Client: The target is bacterial cytidylate kinase: MKDQIVPVITIDGPSGAGKGTIAQMLALDLEWNILDSGALYRTLAYFMLENGIALKDFNKKKDYIHKNFLVKFDPGIIGEPVKVIFNNKDITSKVRTEEIAKKTSDLAADPIIRDFIKPCQRDFKKPPGLIADGRDMGTVIFKDAEHKIFLTASSQERAKRRQTQLKRQGSEVNMRLLLQELEERDRKDTEREHSPLKPADSSIIIDTSNLEPEGVIKEIKKFI

The starting nanobody, numbered sequentially, is: EVQLVESGGGLVQPGGSLTLSCAASGFTYPPKMMAWYRQAPGKKRELVAGINLVGKTAYADSVKGRFTISRDNAKNSVYLQMNSLRAEDTAVYYCAAYVFDPRVLQVLTYWGQGTLVTVSS

Predicted starting complex, target first:
């Protein structure tokens, strides 16, 4: 029996559906805690690289990693990424490199890593409530969440949002290649044996393709 | 081929009641959520009510307490009971179904052709 009921809202969906921004806005609006599941995996990848820990050695180092893997999230400012605080240090920019992204992809696919991360994710469930952003938050991690949101958008809209983001970072990338990358990543997530991307039966589905973030928040609030 | 067919629209006096029905067929994957939308002339289409597979519902503020959505999962059918109708409820009402297609990794939205509801004194 729980001694205290902590409300959870899960936000799942494919890359580029706007999950991060919506989770951030909800956490600020409700003054709730936020879990960025993707950033949690990136932080583990960062920690392992900084400490020279290869994936093959993960089990040997598990207790050391667990003891030193202390992550917090701060919703920060709308328009900027959710802040990642690792061992009291802001590492938000350090976990967004291409090297970290590649390592994170390998870690997130590994069942041993996912089993290690699960209790870390669940520990974020604390008063006054939790906004959990990920791909399996409502289907696996927080199955009993009071409200489960699945955000979707067309592949074209998701690619356009990614292209805009890259332009802000000084990069230009072909739209067709971005579409191919997003579809391949989503197929990989859907086909993986553990924690495939899908909406829970109890999910509320919001198509963000033609909505501004404020409009998405208004739609979500009709269901919570 | 997916088809959604609305019925039950018509002319009704203020304060009256109507029941809208949506018969759905042709789904490869069962819809995760079904909804009623409406569009009045010159206005954007708006959500009226939605219902998911476990019976969780949502209503626009303007219809809470007057409208009730329900669904029959075995038939993939959705219904809207409209009570205490007002002139501002006049609109074309559309049935929508939200289907997750793992091949394209999207929730695809399917729409009916609509049924007209006119509330007139």
């Amino acid at each position: 029996m729980k001694d205290q009921i902590v409300p959870v809202i899960t936000i799942d969906g494919p890359s580029g559906a706007g999950k991060g921004t919506i989770a951030q806005m909800l956490a600020l609006d409700l003054e709730w805690n936020i879990l960025d599941s993707g950033a949690l995996y990136r932080t583990l990848a960062y920690f392992m690289l900084e400490n020279g820990i290869a994936l093959k050695d993960f089990n040997k180092k598990k207790d050391y990693i667990h003891k030193n893997f202390l992550v917090k999230f701060d919703p920060g400012i709308i328009g900027e990424p959710v802040k990642v605080i690792f061992n009291n240090k802001d590492i938000t920019s350090k976990v967004r490199t291409e090297e970290i992204a590649k390592k994170t992809s390998d870690l997130a696919a590994d069942p041993i890593i996912r089993d290690f991360i699960k209790p870390c994710q669940r520990d974020f469930k604390k008063p006054p409530g939790l906004i959990a952003d990920g791909r399996d938050m409502g289907t696996v991690i927080f199955k009993d969440a009071e409200h489960k949101i699945f955000l979707t958008a067309s592949s074209q809209e998701r690619a356009k949002r990614r292209q805009t983001q890259l332009k802000r970072q000084g990069s230009e990338v072909n739209m067709r290649l971005l579409l191919q990358e997003l579809e391949e990543r989503d197929r990989k997530d859907t086909e993986r044996e553990h924690s495939p991307l899908k909406p829970a039966d109890s999910s509320i589905i919001i198509d963000t393709s033609n909505l501004e973030p404020e409009g998405v928040i208004k739609e979500i609030k009709k269901f919570i | 081929e997916v088809q959604l067919v609305e019925s039950g629209g018509g002319l009704v006096q203020p304060g009256g009641s109507l029941t809208l029905s949506c018969a759905a067929s042709g789904f490869t994957y069962p819809p995760k959520m079904m909804a009623w939308y409406r569009q009045a002339p010159g206005k954007k289409r708006e959500l009226v009510a939605g219902i998911n597979l476990v019976g969780k519902t949502a209503y626009a503020d303007s219809v809470k307490g007057r409208f009730t959505i329900s669904r029959d999962n075995a038939k993939n059918s959705v219904y809207l009971q409209m009570n205490s109708l007002r002139a501002e409820d006049t609109a074309v009402y559309y049935c929508a179904a939200y289907v997750f297609d793992p091949r394209v990794l999207q929730v695809l939205t399917y729409w009916g052709q609509g049924t007209l509801v006119t509330v007139s004194s």

Consultant: Nothing here is measured; the structures and outcomes all come from a prediction model.

Client: In the binder's CDR2, A58 rests against target F223. Does the A58V variant hold on as well as the starting design?

Consultant: No, it is predicted to hold less well, and it has no reliable pose. The branched valine may be too bulky here. The start remains the parent, the design each mutation is made on.

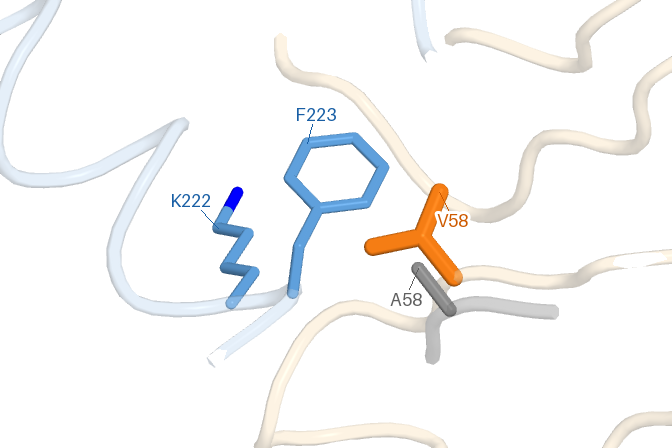
A58V beside target K222 and F223, with the old side chain gray, the new one orange and target residues blue. These views use one predicted model apiece and draw its polar contacts as dashes; some don't hold up in repeat predictions, and the text doesn't count them.

Client: K32 in CDR1 touches target P199 and forms a salt bridge with D201. Should I worry about K32Y?

Consultant: Yes, binding is predicted to worsen. Tyrosine's placement is uncertain, but a neutral ring cannot keep the charge pairing, which probably matters.

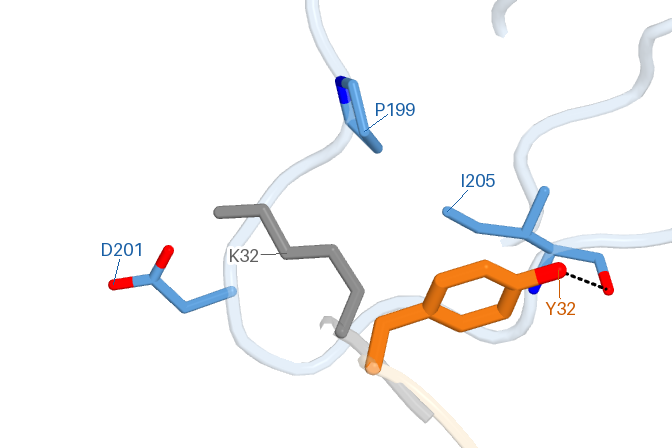
K32Y with target P199, D201 and I205.

Client: R103 in CDR3 makes no lasting contact with the target. Does R103W compromise recognition?

Consultant: Yes, predicted recognition suffers. With no dependable pose and no original contact to lose, the contacts don't explain why.

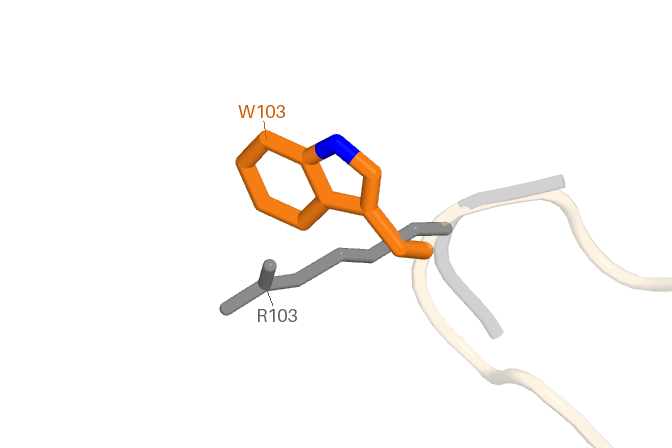
R103W overlaid on the parent's pose, with no target residue near enough to draw.

Client: M33 in CDR1 lies against target I204, I205 and F223. Does M33L retain less affinity than the parent?

Consultant: Yes, far less in the prediction, and the complex is uncertain. Leucine is also hydrophobic, so this patch may need methionine's reach and flexibility.

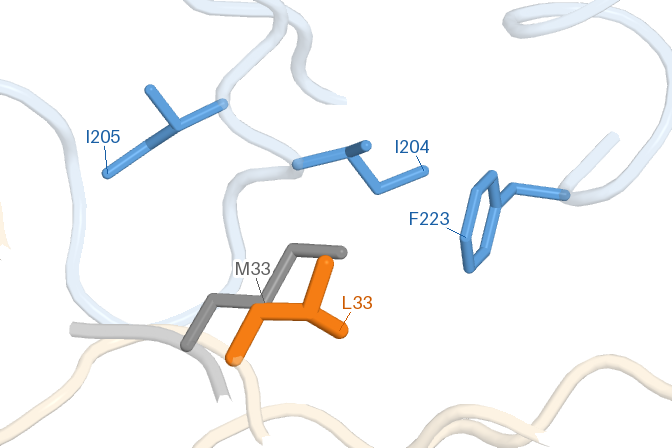
M33L with target I204, I205 and F223.

Client: With glutamate facing that same patch, does M33E hold on as well as the parent?

Consultant: No, its predicted hold is far weaker. No clear pose emerges, but burying a charge among hydrophobic side chains is likely to be costly.

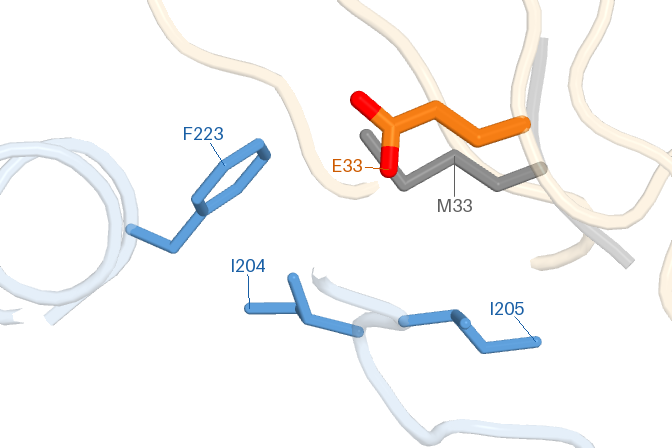
M33E with target I204, I205 and F223.

Client: P102 in CDR3 has no steady partner on the target. Could P102I harm binding?

Consultant: Yes, binding is expected to weaken. There are no trustworthy new contacts to explain it, though proline's rigidity may help shape the loop.

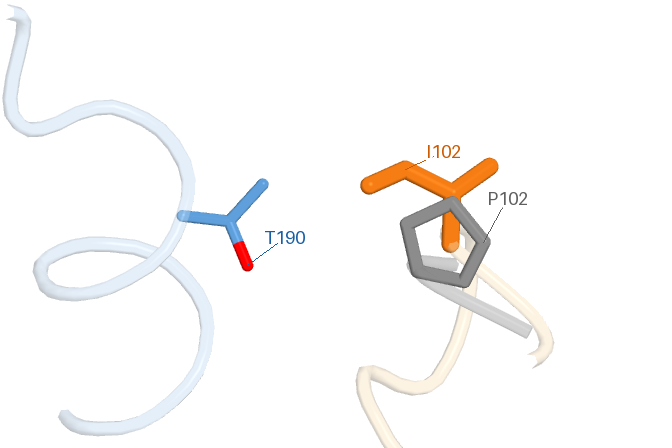
P102I near target T190.

Client: N52 in CDR2 touches target S202 and hydrogen-bonds to the backbone of S202 and S203. Does N52Y compromise recognition?

Consultant: Yes, severely, according to the model, which cannot place this variant with confidence. A large ring probably doesn't fit so near the target's backbone.

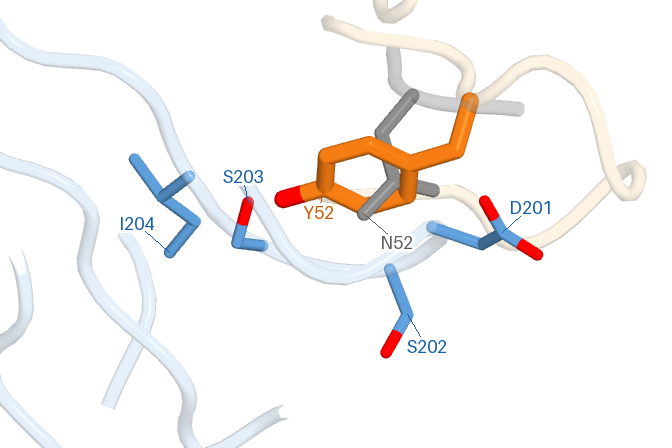
N52Y with target D201, S202, S203 and I204.

Client: Back at binder M33, against target I204, I205 and F223, does M33I retain less affinity?

Consultant: Yes, predicted affinity falls sharply, again without a settled pose. Both branched hydrophobic residues and glutamate fare badly, suggesting a need for a chain that is both unbranched and nonpolar.

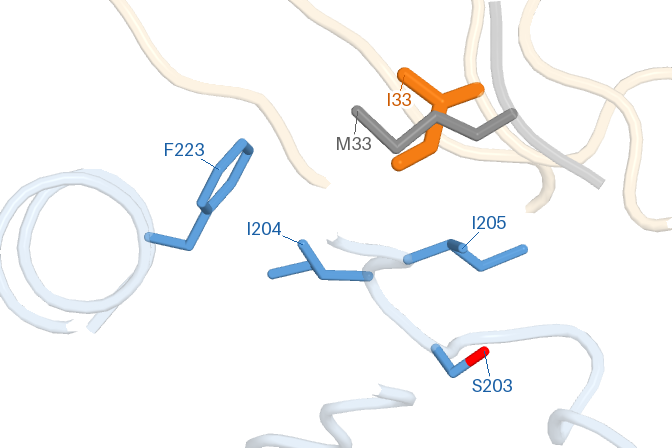
M33I with target S203, I204, I205 and F223.

Client: Y98 in CDR3 leans on target I205. Does Y98H hold on as well as before?

Consultant: No, it is predicted to hold less well. Its contacts are uncertain, but the smaller, more polar histidine may cover isoleucine poorly.

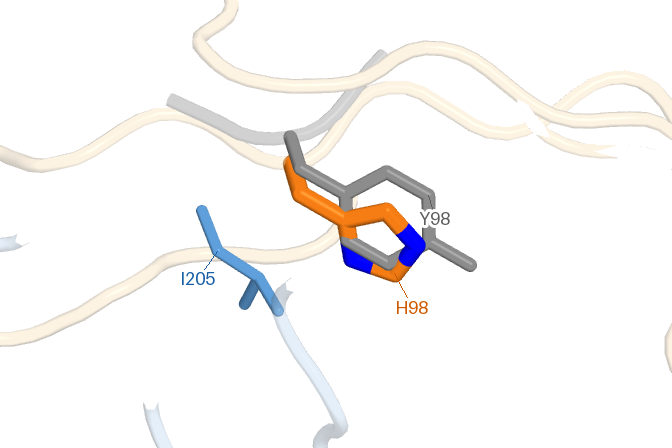
Y98H beside target I205.

Client: Q106 in CDR3 hydrogen-bonds to target S155. Is Q106L a cause for worry?

Consultant: Yes, modelled binding worsens. The pose is unreliable, but leucine's side chain cannot form that bond, a plausible cause.

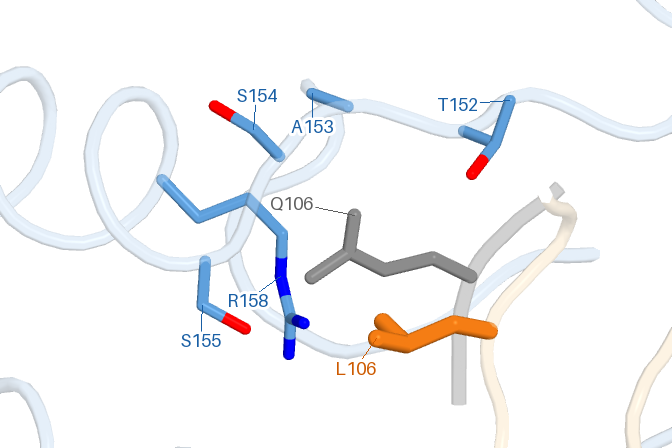
Q106L with target T152, A153, S154, S155 and R158.

Client: Binder N52 bonds to the target's backbone at S202 and S203. Does N52T compromise recognition?

Consultant: No, predicted recognition improves greatly, and this variant becomes the parent. Threonine only grazes target D201 through I204, so the contacts don't explain the gain. Given the result with tyrosine, a compact residue may let CDR2 settle better against this stretch.

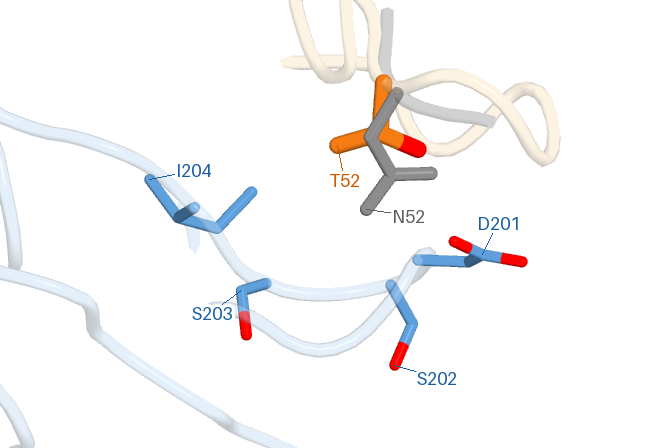
N52T with target D201, S202, S203 and I204.

Client: F100 in CDR3 sits against target K198 and P199. Does F100Y retain less affinity than the new parent?

Consultant: No, it is predicted to have more, so F100Y is carried forward with N52T. Tyrosine keeps both contacts, touches target L197 and hydrogen-bonds to its backbone. Binder framework residue L47 also gains contact with target K222. The hydroxyl probably adds an anchor while the ring preserves the packing.

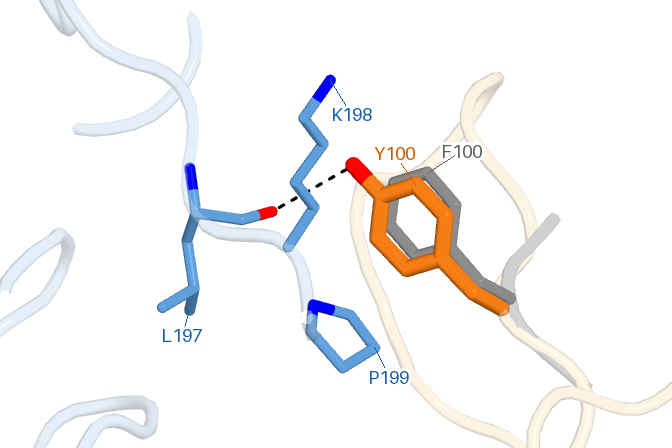
F100Y with target L197, K198 and P199.

Client: Binder Y100 now lies along target L197, K198 and P199, with that backbone bond. Does Y100E hold on as well?

Consultant: No, its computed hold is far weaker, so tyrosine stays. Glutamate touches only target K198, although binder L105 gains contact with target D186 and a backbone hydrogen bond to target T190. A negative charge near lysine apparently cannot replace the ring's broad packing.

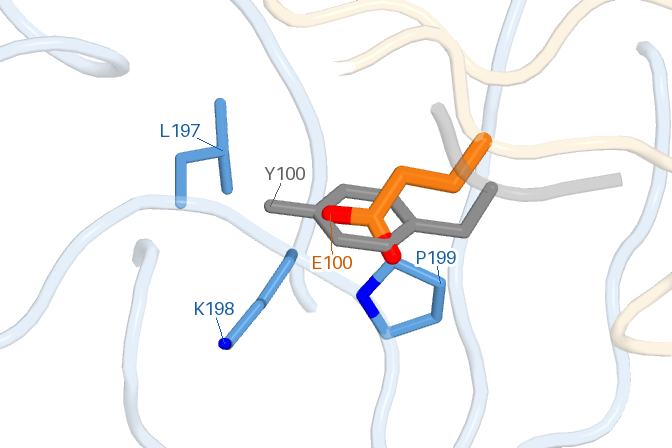
Y100E with target L197, K198 and P199.

Client: In this parent, binder A58 touches target K222 and F223. I'm worried A58G might wreck binding. Should I be?

Consultant: No, it is predicted to enhance binding, and it joins the parent. Glycine hardly touches either residue, but binder Y59 gains a backbone-to-backbone hydrogen bond with target K222, and binder A60 now meets K222 too. Removing the methyl group probably lets the backbones approach, which fits the poorer result with the larger valine.

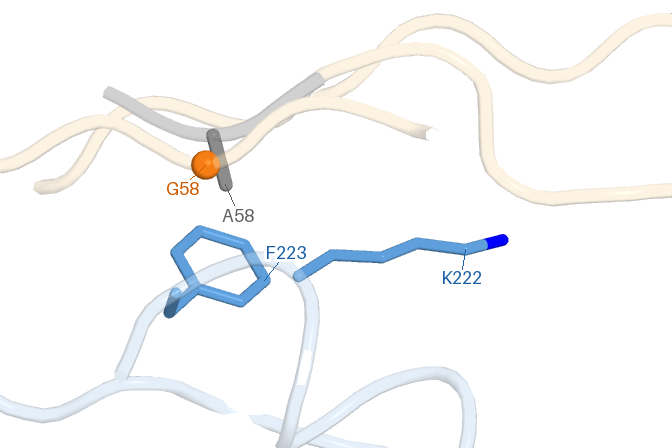
A58G with target K222 and F223.

Client: V54 in CDR2 contacts target D201 and S202. Does V54A compromise recognition?

Consultant: No, predicted recognition is about the same, and the parent keeps valine. Alanine touches both residues and adds a backbone-to-backbone hydrogen bond with D201, so valine's extra bulk seems dispensable.

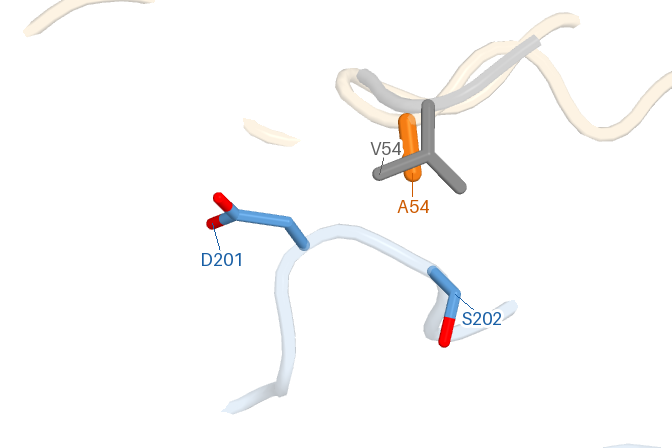
V54A with target D201 and S202.

Client: L53 in CDR2 rests on target D201, and their backbones share a hydrogen bond. Does L53S retain less affinity?

Consultant: No, predicted affinity is about level, and the parent keeps leucine. Serine only brushes D201, and binder T52 loses its contact with target S202. Those contacts may contribute little.

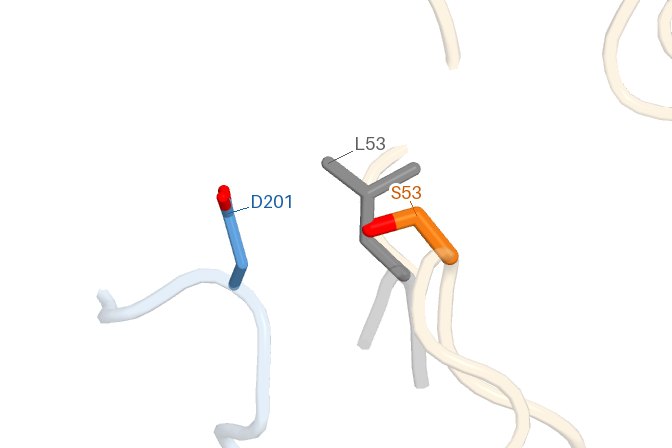
L53S beside target D201.

Client: Which design comes out best overall?

Consultant: The variant carrying N52T, A58G and F100Y ranks far above the start and has a confidently predicted interface: EVQLVESGGGLVQPGGSLTLSCAASGFTYPPKMMAWYRQAPGKKRELVAGITLVGKTGYADSVKGRFTISRDNAKNSVYLQMNSLRAEDTAVYYCAAYVYDPRVLQVLTYWGQGTLVTVSS

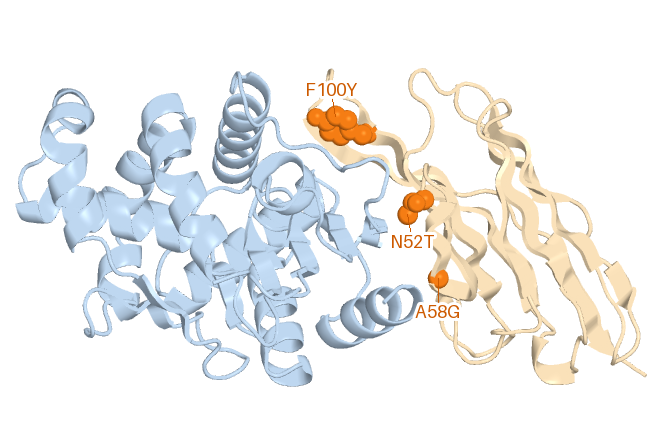
The whole final complex, with the target pale blue, the binder pale orange and side chains that differ from the start as orange spheres.

Client: What does this target want from a binder?

Consultant: The predictions favor a flexible, nonpolar methionine at binder position 33, against target I204, I205 and F223. Along the target loop from L197 to S203, they favor a tyrosine at 100 that both packs and bonds to the backbone, a positive lysine at 32 opposite D201, and a compact threonine at 52. Glycine is preferred at 58, probably to allow a close approach to the target helix bearing K222 and F223.

In CDR3, they favor keeping aromatic Y98 on target I205 and polar Q106 at target S155. Binder V107 also sits against target F150, T152, P199 and I205, though no variant tests it. Binder positions 53 and 54 each tolerate a smaller residue.

The largest predicted losses come from branching or a negative charge at 33, a bulky ring at 52, and glutamate at 100. The predictions also argue against added bulk at 58, and against assuming that P102 and R103 are free to change just because they lack steady target contacts.